# Nanobody mutations at a charged strand surface of KhpA

A surface of exposed strands and charged side chains poses an awkward chemical problem: a binder has to displace water from groups that are already well solvated, and accommodate positive and negative charges lying side by side. This site on the RNA-binding protein KhpA, from an Acidobacteriota bacterium, presented arginine, glutamate and histidine on its strands, bordered by helix and loop residues.

Target sequence, possibly a single domain of the protein: MSLDGRMRAFLESVVRALVEKPDSARVEVLDGRRATRFLLHVDPEDRGQVIGKEGLTIRALRTLVEISAHRHRRRFEVEIPD

Starting nanobody (VHH) sequence: QVQLAETGGGLVQPGGARTLSCAASESIVSKYLMGWYRQAPGKPRELVAEIFPSGSTNYGDSLKGRFTISRDNAANTVNLQMNNLAPEDTALYYCNAQRYGSRRTLDYWGQGTQVTVSS

Computed backbone of the complex, before any changes:
Amino acid sequence: MSLDGRMRAFLESVVRALVEKPDSARVEVLDGRRATRFLLHVDPEDRGQVIGKEGLTIRALRTLVEISAHRHRRRFEVEIPD
Amino acid sequence: QVQLAETGGGLVQPGGARTLSCAASESIVSKYLMGWYRQAPGKPRELVAEIFPSGSTNYGDSLKGRFTISRDNAANTVNLQMNNLAPEDTALYYCNAQRYGSRRTLDYWGQGTQVTVSS
């Protein structure tokens, strides 16, 4: 499994553990020129669970992803699309 | 109400190729997460491929490279090209449609089309 695939699976597993409707959660991988983007699709009612109080949860996810990206000389971005 | 109809299954020899097609009853292919899943007897259903509204794709862990998902938004169809088929690919293949961020109960499934790879 590729690094991108492993990261997608990791994020999907974590997001599904955070939300009320895990079966509605998907992580989309978009290869961009500057970075690989991971889009966290969740039920609208679950956006707050993924963002967390004061954005703490989404920032934690971004931190972990950035550490992995740096180790592998990659650039990753995590987004929650509207 | 969305209805999904799979076609293209049947018997195929090892190393062979086959294209499955999924026709949707409504114009949803460009708007929904469309996917192919499969289930062999005695095994859980597994993701084969999916295509997002953006056109980006995702494949099951061991399936990338042999299988390709595509869509025709004008025809409202989603296709699965399967190459170099082996007996372990024998399964009932299902088309699935999901709205992003919707509850799981809003999923739509086809009845499935059987692909059998002779040994």
């Amino acid at each position: 499994m590729s690094l991108d695939g492993r990261m997608r699976a990791f994020l999907e597993s974590v997001v599904r553990a955070l939300v009320e409707k895990p079966d509605s959660a998907r992580v989309e991988v978009l290869d961009g020129r500057r970075a690989t983007r991971f889009l966290l699709h969740v039920d609208p009612e679950d956006r707050g669970q993924v963002i967390g109080k004061e954005g703490l949860t989404i920032r934690a996810l971004r931190t972990l992803v950035e550490i992995s990206a740096h180790r592998h000389r990659r650039r990753f971005e995590v987004e929650i699309p509207d | 109400q969305v209805q999904l109809a799979e076609t293209g299954g049947g018997l195929v020899q090892p190393g062979g190729a086959r294209t499955l097609s999924c026709a949707a009853s409504e114009s949803i292919v460009s708007k929904y997460l469309m996917g192919w899943y499969r289930q062999a007897p005695g095994k859980p259903r597994e993701l084969v491929a999916e295509i997002f509204p953006s056109g980006s794709t995702n494949y099951g862990d061991s399936l990338k490279g042999r299988f390709t998902i595509s869509r025709d938004n004008a025809a409202n169809t989603v296709n699965l090209q399967m190459n170099n088929l082996a007996p372990e690919d024998t399964a009932l293949y299902y088309c699935n449609a999901q709205r992003y961020g919707s509850r799981r109960t809003l999923d739509y499934w086809g009845q499935g089309t059987q692909v059998t790879v002779s040994s």

All structures and binding effects described here were computed, and none was measured. Numbering runs sequentially along each chain and follows no antibody scheme.

In the starting model, target Arg26 formed a salt bridge with binder Glu50, hydrogen-bonded to binder Tyr37 and Gln98, and lay against binder Leu33 and Phe52. Target Glu28 accepted hydrogen bonds from Ser54 and Ser56 in the binder's CDR2. From CDR3, Tyr100 rested on target His41 and Arg103 paired with target Glu45. Each step mutated the best design so far, called the reference, and was compared with it.

## Step 1: F52L, G101Y, R104S

Together, F52L, G101Y and R104S weakened predicted binding, and the starting design remained the reference. Binder Phe52 had lain across target Arg26, Glu28 and His41. In CDR3, Gly101 had grazed target Val42 and Pro44, while Arg104 had no lasting contact. The variant could not be placed reliably. Losing the flat aromatic face was a plausible cause, but so was adding bulk at a glycine.

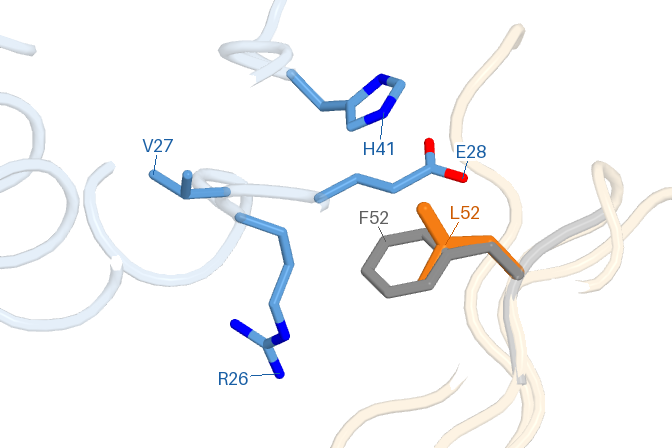
F52L laid onto the earlier pose, with the old side chain gray, the new one orange, and target Arg26, Val27, Glu28 and His41 blue. The close-ups each come from a single predicted structure, whose polar contacts are dashed; the text goes by what most predictions agree on, which may be fewer bonds.

## Step 2: S54V, Y100H, R104N

Predicted binding was weaker with S54V, Y100H and R104N, which were dropped. Valine lacked the hydroxyl through which binder Ser54 had bonded to target Glu28, and histidine offered target His41 a smaller, more polar ring than binder Tyr100. Binder Arg104 had no steady contact to lose. No dependable pose emerged, and the effects could not be separated.

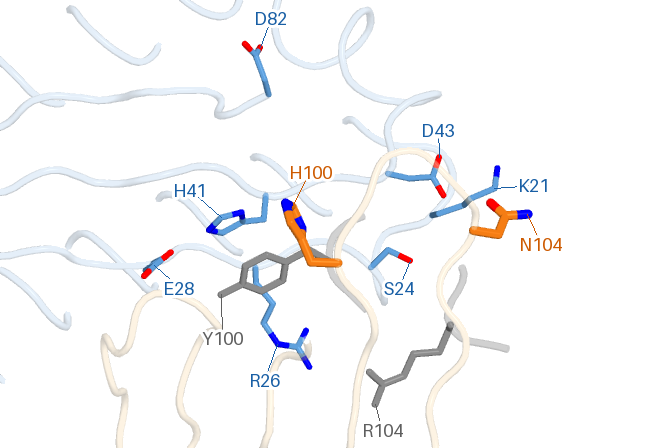
Y100H and R104N laid onto the earlier pose, with target residues including Ser24, Arg26, His41 and Asp43.

## Step 3: Y100F, S102R, R103S

The CDR3 mutations Y100F, S102R and R103S gave stronger predicted binding and entered the reference. Where binder Tyr100 had rested on target His41, Phe100 also reached target Ser24 and Val42. Binder position 102 traded a glancing contact with target Asp43 for one with Pro44. Binder Ser103 likewise only brushed Pro44, giving up the salt bridge to target Glu45. Removing the tyrosine hydroxyl may have let the ring settle more closely, although no single mutation could be credited.

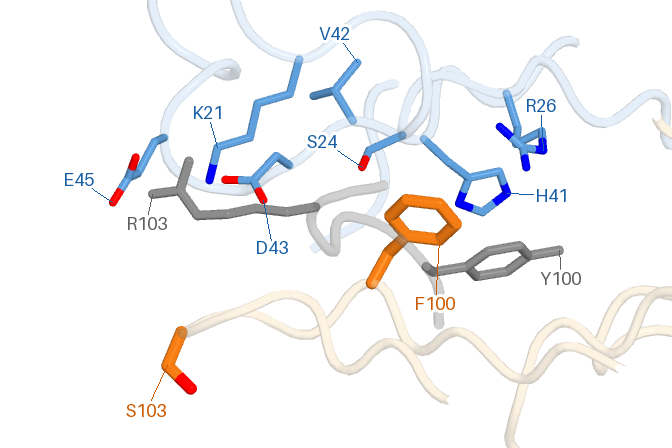
Y100F and R103S, with target residues including Ser24, His41, Val42 and Glu45.

## Step 4: L33E

L33E made predicted binding much weaker and was discarded. Leu33, in the binder's CDR1, had sat against target Arg26, and the glutamate variant had no trustworthy placement. An acid beside an arginine can look attractive, but this arginine already paired with binder Glu50. The mutation probably removed useful nonpolar packing while crowding like charges together.

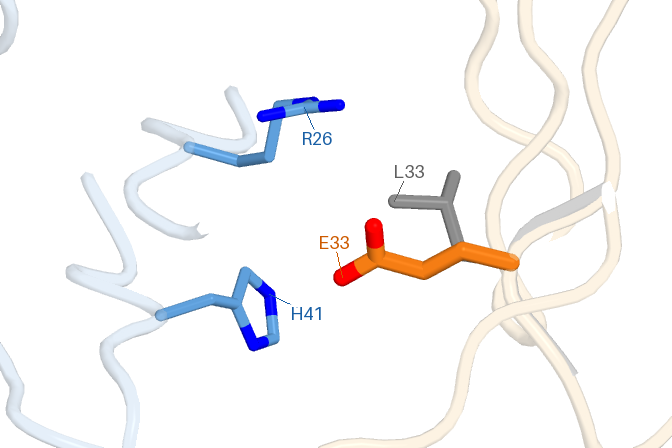
L33E laid onto the earlier pose, beside target Arg26 and His41.

## Step 5: S54T

With S54T, predicted binding was essentially unchanged, so the reference kept serine. Binder Thr54 preserved the hydrogen bond to target Glu28 and added contact with target Leu30. There appeared to be room for an extra methyl group, though it brought no clear benefit.

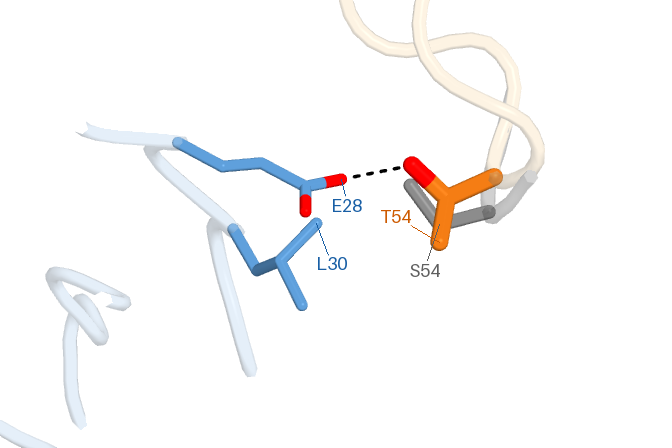
S54T with target Glu28 and Leu30.

## Step 6: E50F, S54I, G101N

Combining E50F, S54I and G101N weakened predicted binding sharply, and none was kept. Phenylalanine could not reproduce the salt bridge from binder Glu50 to target Arg26, nor isoleucine the hydrogen bond from binder Ser54 to target Glu28. Binder Gly101 had only skimmed target Pro44. The variant's pose was uncertain, plausibly because charged target groups had lost their polar partners.

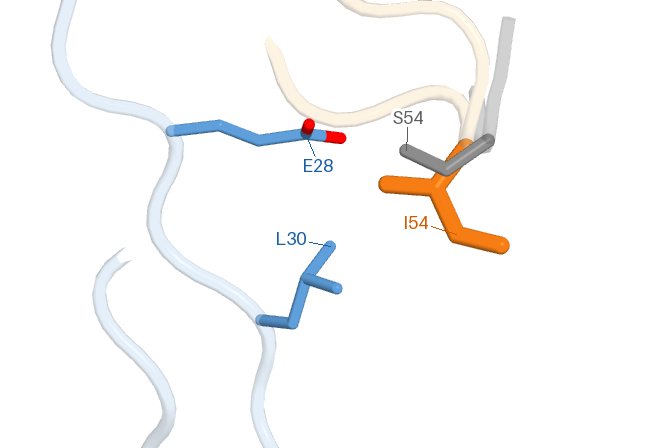
S54I with target Glu28 and Leu30.

## Step 7: S54K

S54K alone led to far weaker predicted binding, and the reference stood. Lysine could in principle have paired with target Glu28, the hydrogen-bond partner of binder Ser54, yet no convincing complex resulted. Set beside the tolerated threonine, this suggested that a short hydroxyl side chain fitted the geometry better than a long, flexible one of complementary charge.

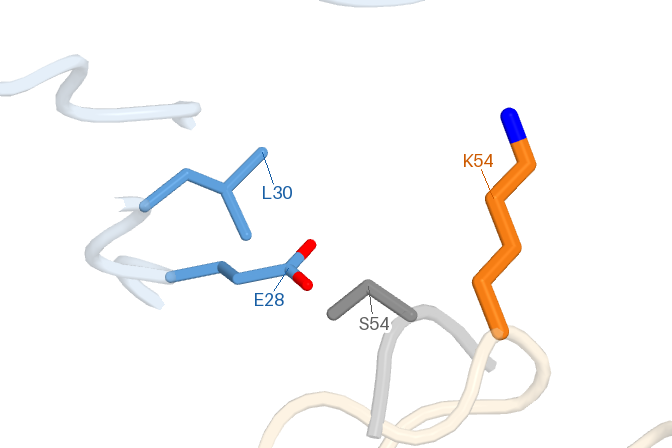
S54K with target Glu28 and Leu30.

## Step 8: E50K, S54T, R102K

Predicted binding became much weaker under E50K, S54T and R102K, which were set aside. The binder's position on the target was left unresolved. S54T had been neutral alone, and R102K conserved the charge of a residue that scarcely met target Pro44. Suspicion therefore fell on E50K, which replaced the acidic partner of target Arg26 with another positive charge.

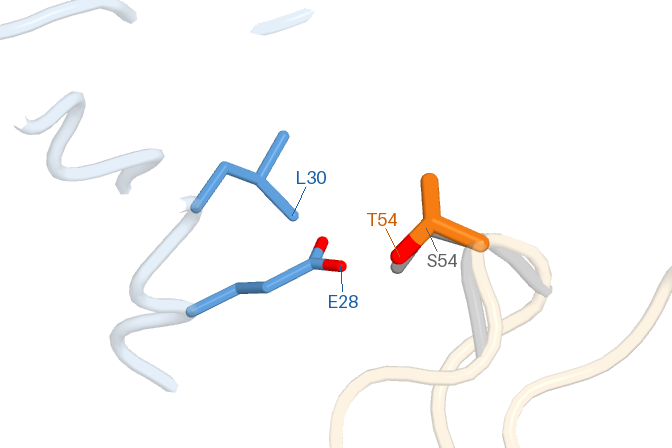
S54T laid onto the earlier pose, near target Glu28 and Leu30.

## Step 9: T105I

T105I weakened predicted binding and was not retained. In the reference, Thr105 of CDR3 hydrogen-bonded to target Asp43, whereas isoleucine leaned on target Ser24. Elsewhere, binder Gln98 gained a hydrogen bond to target Arg26, binder Tyr37 lost its own, and binder Phe52 lost its packing against target His41. The threonine hydroxyl may thus have helped align the wider interface.

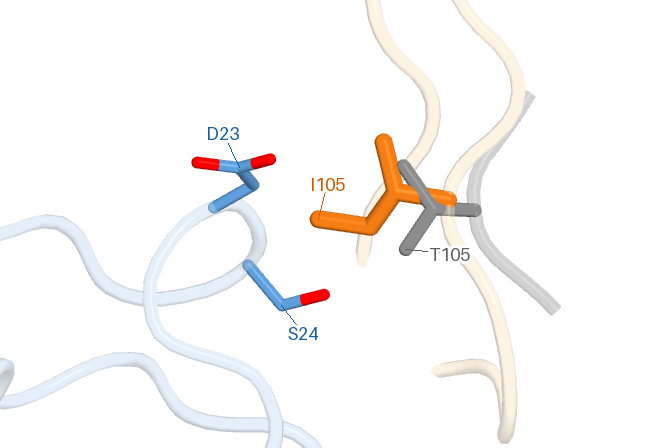
T105I with target Asp23 and Ser24, the old binder laid onto the new pose.

## Step 10: I28P

Stronger predicted binding followed I28P, and this variant became the reference. Neither isoleucine nor proline at this CDR1 position made steady contact with the target. Meanwhile, binder Ser56 switched its hydrogen bond from target Glu28 to the backbone of target Val29. Proline restricts backbone motion and might have steadied the loop, but the contacts did not explain the gain.

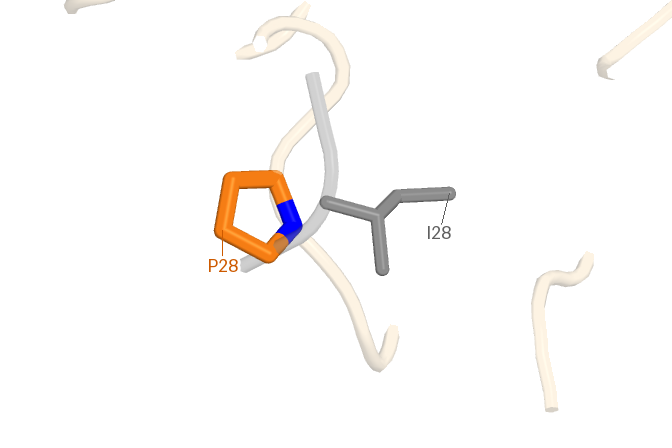
I28P in the binder, with no target residue close enough to be drawn.

## Step 11: S56R

S56R left predicted binding far weaker and was rejected. Binder Ser56 had nestled against target Glu28 while bonding to the backbone of target Val29, and with arginine no reliable arrangement was found. The long cation may have disrupted that close approach or been repelled by target Arg8 nearby.

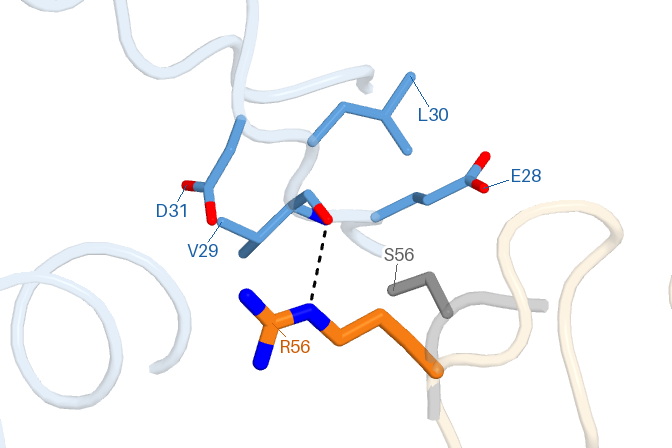
S56R with target Glu28, Val29, Leu30 and Asp31.

## Step 12: F52I, N58M, R102H

The variant carrying F52I, N58M and R102H was predicted to bind much more weakly and went no further. It lost the binder ring that covered target Arg26, Glu28 and His41, along with the CDR2 asparagine that lay against target Arg8. Binder Arg102 had been only marginally in touch with target Pro44. The pose was again doubtful with Phe52 gone, as in step 1, though the other mutations could have contributed.

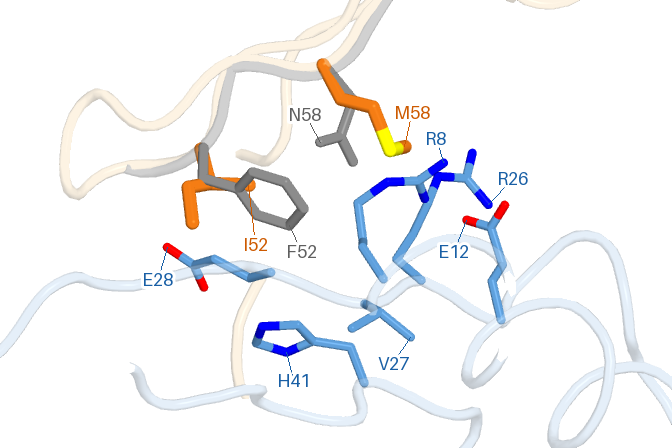
F52I and N58M laid onto the earlier pose, with target residues including Arg8, Arg26, Glu28 and His41.

## Step 13: Q98I

Q98I made predicted binding much stronger and was carried forward. Although Gln98 of CDR3 had hydrogen-bonded to target Arg26 at the start, by now it only grazed target Asp23 and Arg26. Isoleucine also just brushed Arg26, so direct contacts did not account for the effect. Possibly it removed an underused polar group, or its branched side chain supported the base of CDR3.

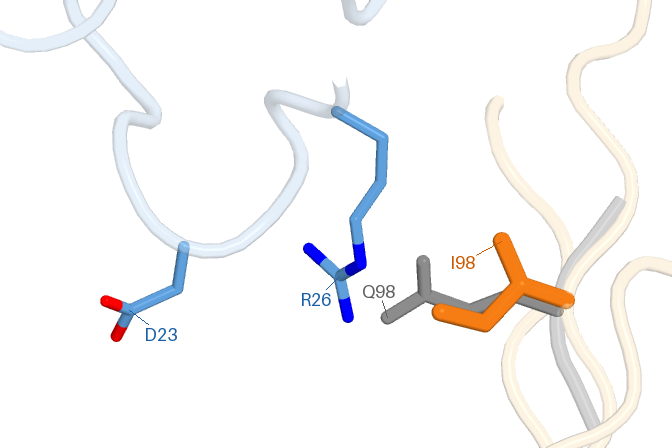
Q98I with target Asp23 and Arg26.

## Step 14: E50M, F52L, S56E

E50M, F52L and S56E together weakened predicted binding greatly, leaving the reference in place. Target Arg26 was deprived of both the charge of binder Glu50 and the ring of binder Phe52, while an acid replaced binder Ser56 next to target Glu28. Any of these could have explained the lack of a well-defined pose.

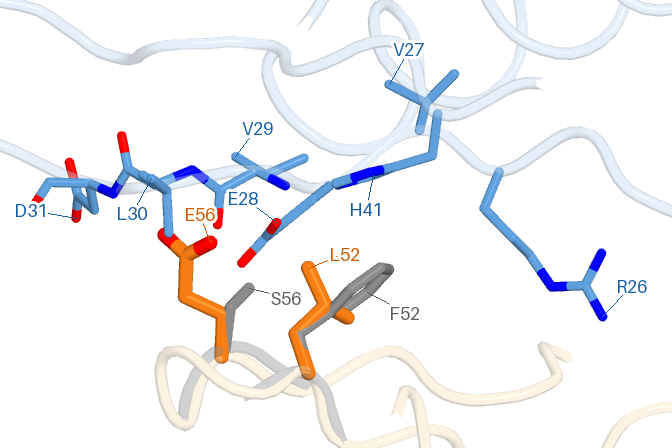
F52L and S56E laid onto the earlier pose, with target residues including Arg26, Glu28, Val29 and His41.

## Step 15: F52Y, S54Y, G101P

Much weaker predicted binding also came with F52Y, S54Y and G101P, and all were dropped. Binder position 52 stayed aromatic but gained a hydroxyl, a bulky ring replaced the serine bonded to target Glu28, and proline constrained CDR3 near target Pro44. The complex could not be modelled with confidence, so crowding and loop distortion both remained possible.

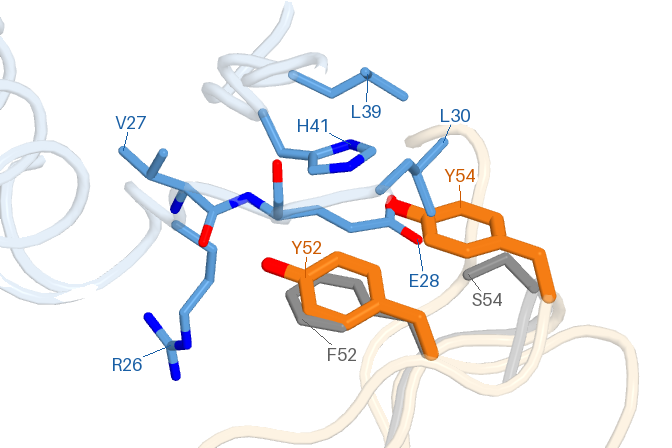
F52Y and S54Y laid onto the earlier pose, with target residues including Arg26, Glu28, Leu30 and His41.

## Step 16: F100I

After F100I, predicted binding was far weaker, so phenylalanine stayed. Binder Phe100 had spanned target Ser24, Arg26, His41 and Val42, of which isoleucine retained only His41. Binder Ser56 also shifted its hydrogen bond from target Val29 back to Glu28. Hydrophobicity alone seemed insufficient here without the ring's breadth and flat shape.

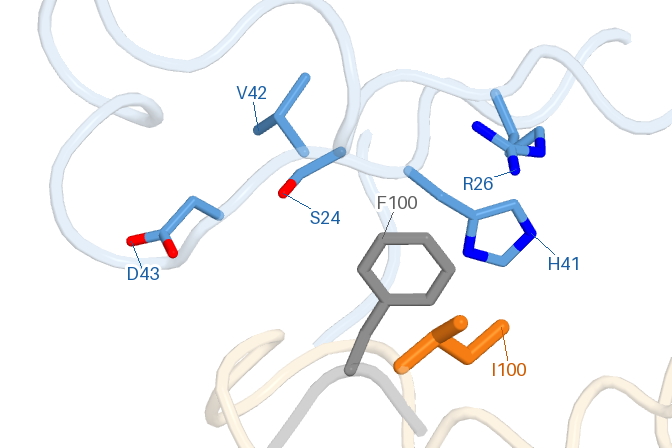
F100I with target Ser24, Arg26, His41, Val42 and Asp43.

## Step 17: S56Y

S56Y made little difference to predicted binding and was not adopted. Binder Tyr56 gave up serine's hydrogen bond to the target Val29 backbone, but lay along target Glu28 and Val29 and bonded to target Arg8. The exchange appeared roughly even, which suggested that arginine's difficulty at this position involved charge or shape more than size.

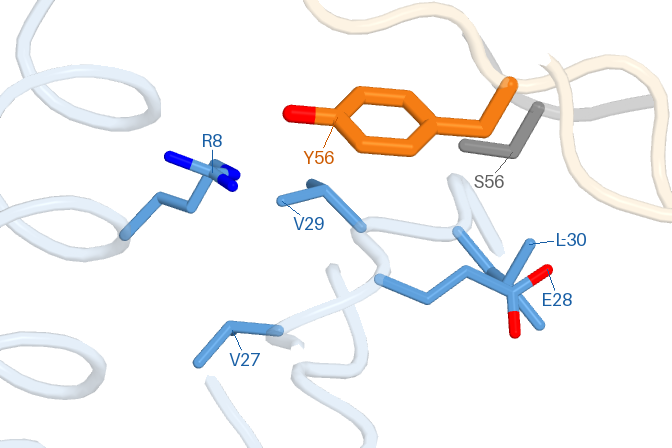
S56Y with target Arg8, Val27, Glu28, Val29 and Leu30.

## Final design: I28P, Q98I, Y100F, S102R, R103S

The best design overall was the reference established in step 13. It had a confidently modelled interface and much stronger predicted binding than the starting nanobody.

Final sequence: QVQLAETGGGLVQPGGARTLSCAASESPVSKYLMGWYRQAPGKPRELVAEIFPSGSTNYGDSLKGRFTISRDNAANTVNLQMNNLAPEDTALYYCNAIRFGRSRTLDYWGQGTQVTVSS

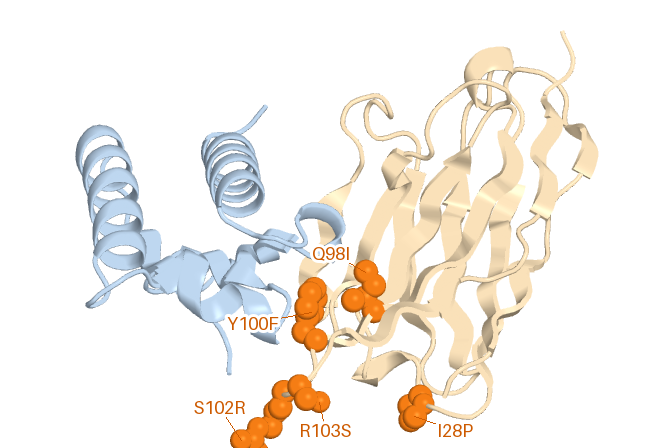
The whole final complex, with the target pale blue, the binder pale orange and the side chains that differ from the start as orange spheres.

## What the predictions favored at this site

The predictions favored a binder that surrounded target Arg26 with mixed chemistry: an acid at Glu50, a hydrogen-bonding Tyr37, nonpolar Leu33, and aromatic rings at Phe52 and Phe100 that also covered target His41. Single mutations supported the roles of Leu33 and Phe100. Glu50 and Phe52 were changed only in combinations, always unfavorably, and Tyr37 was never varied.

Around that center, the models favored a short hydroxyl side chain at binder position 54 for target Glu28, serine or tyrosine at binder position 56 along the target strand, and binder Thr105 for target Asp43. Binder Pro28 and Ile98 each strengthened predicted binding with little or no direct contact.

The changes to avoid were an acid at binder position 33, long cations at 54 or 56, and isoleucine in place of the ring at 100 or the hydroxyl at 105. Despite the charged surface, every single mutation that introduced an opposite charge beside target Arg26 or Glu28 made predicted binding much weaker.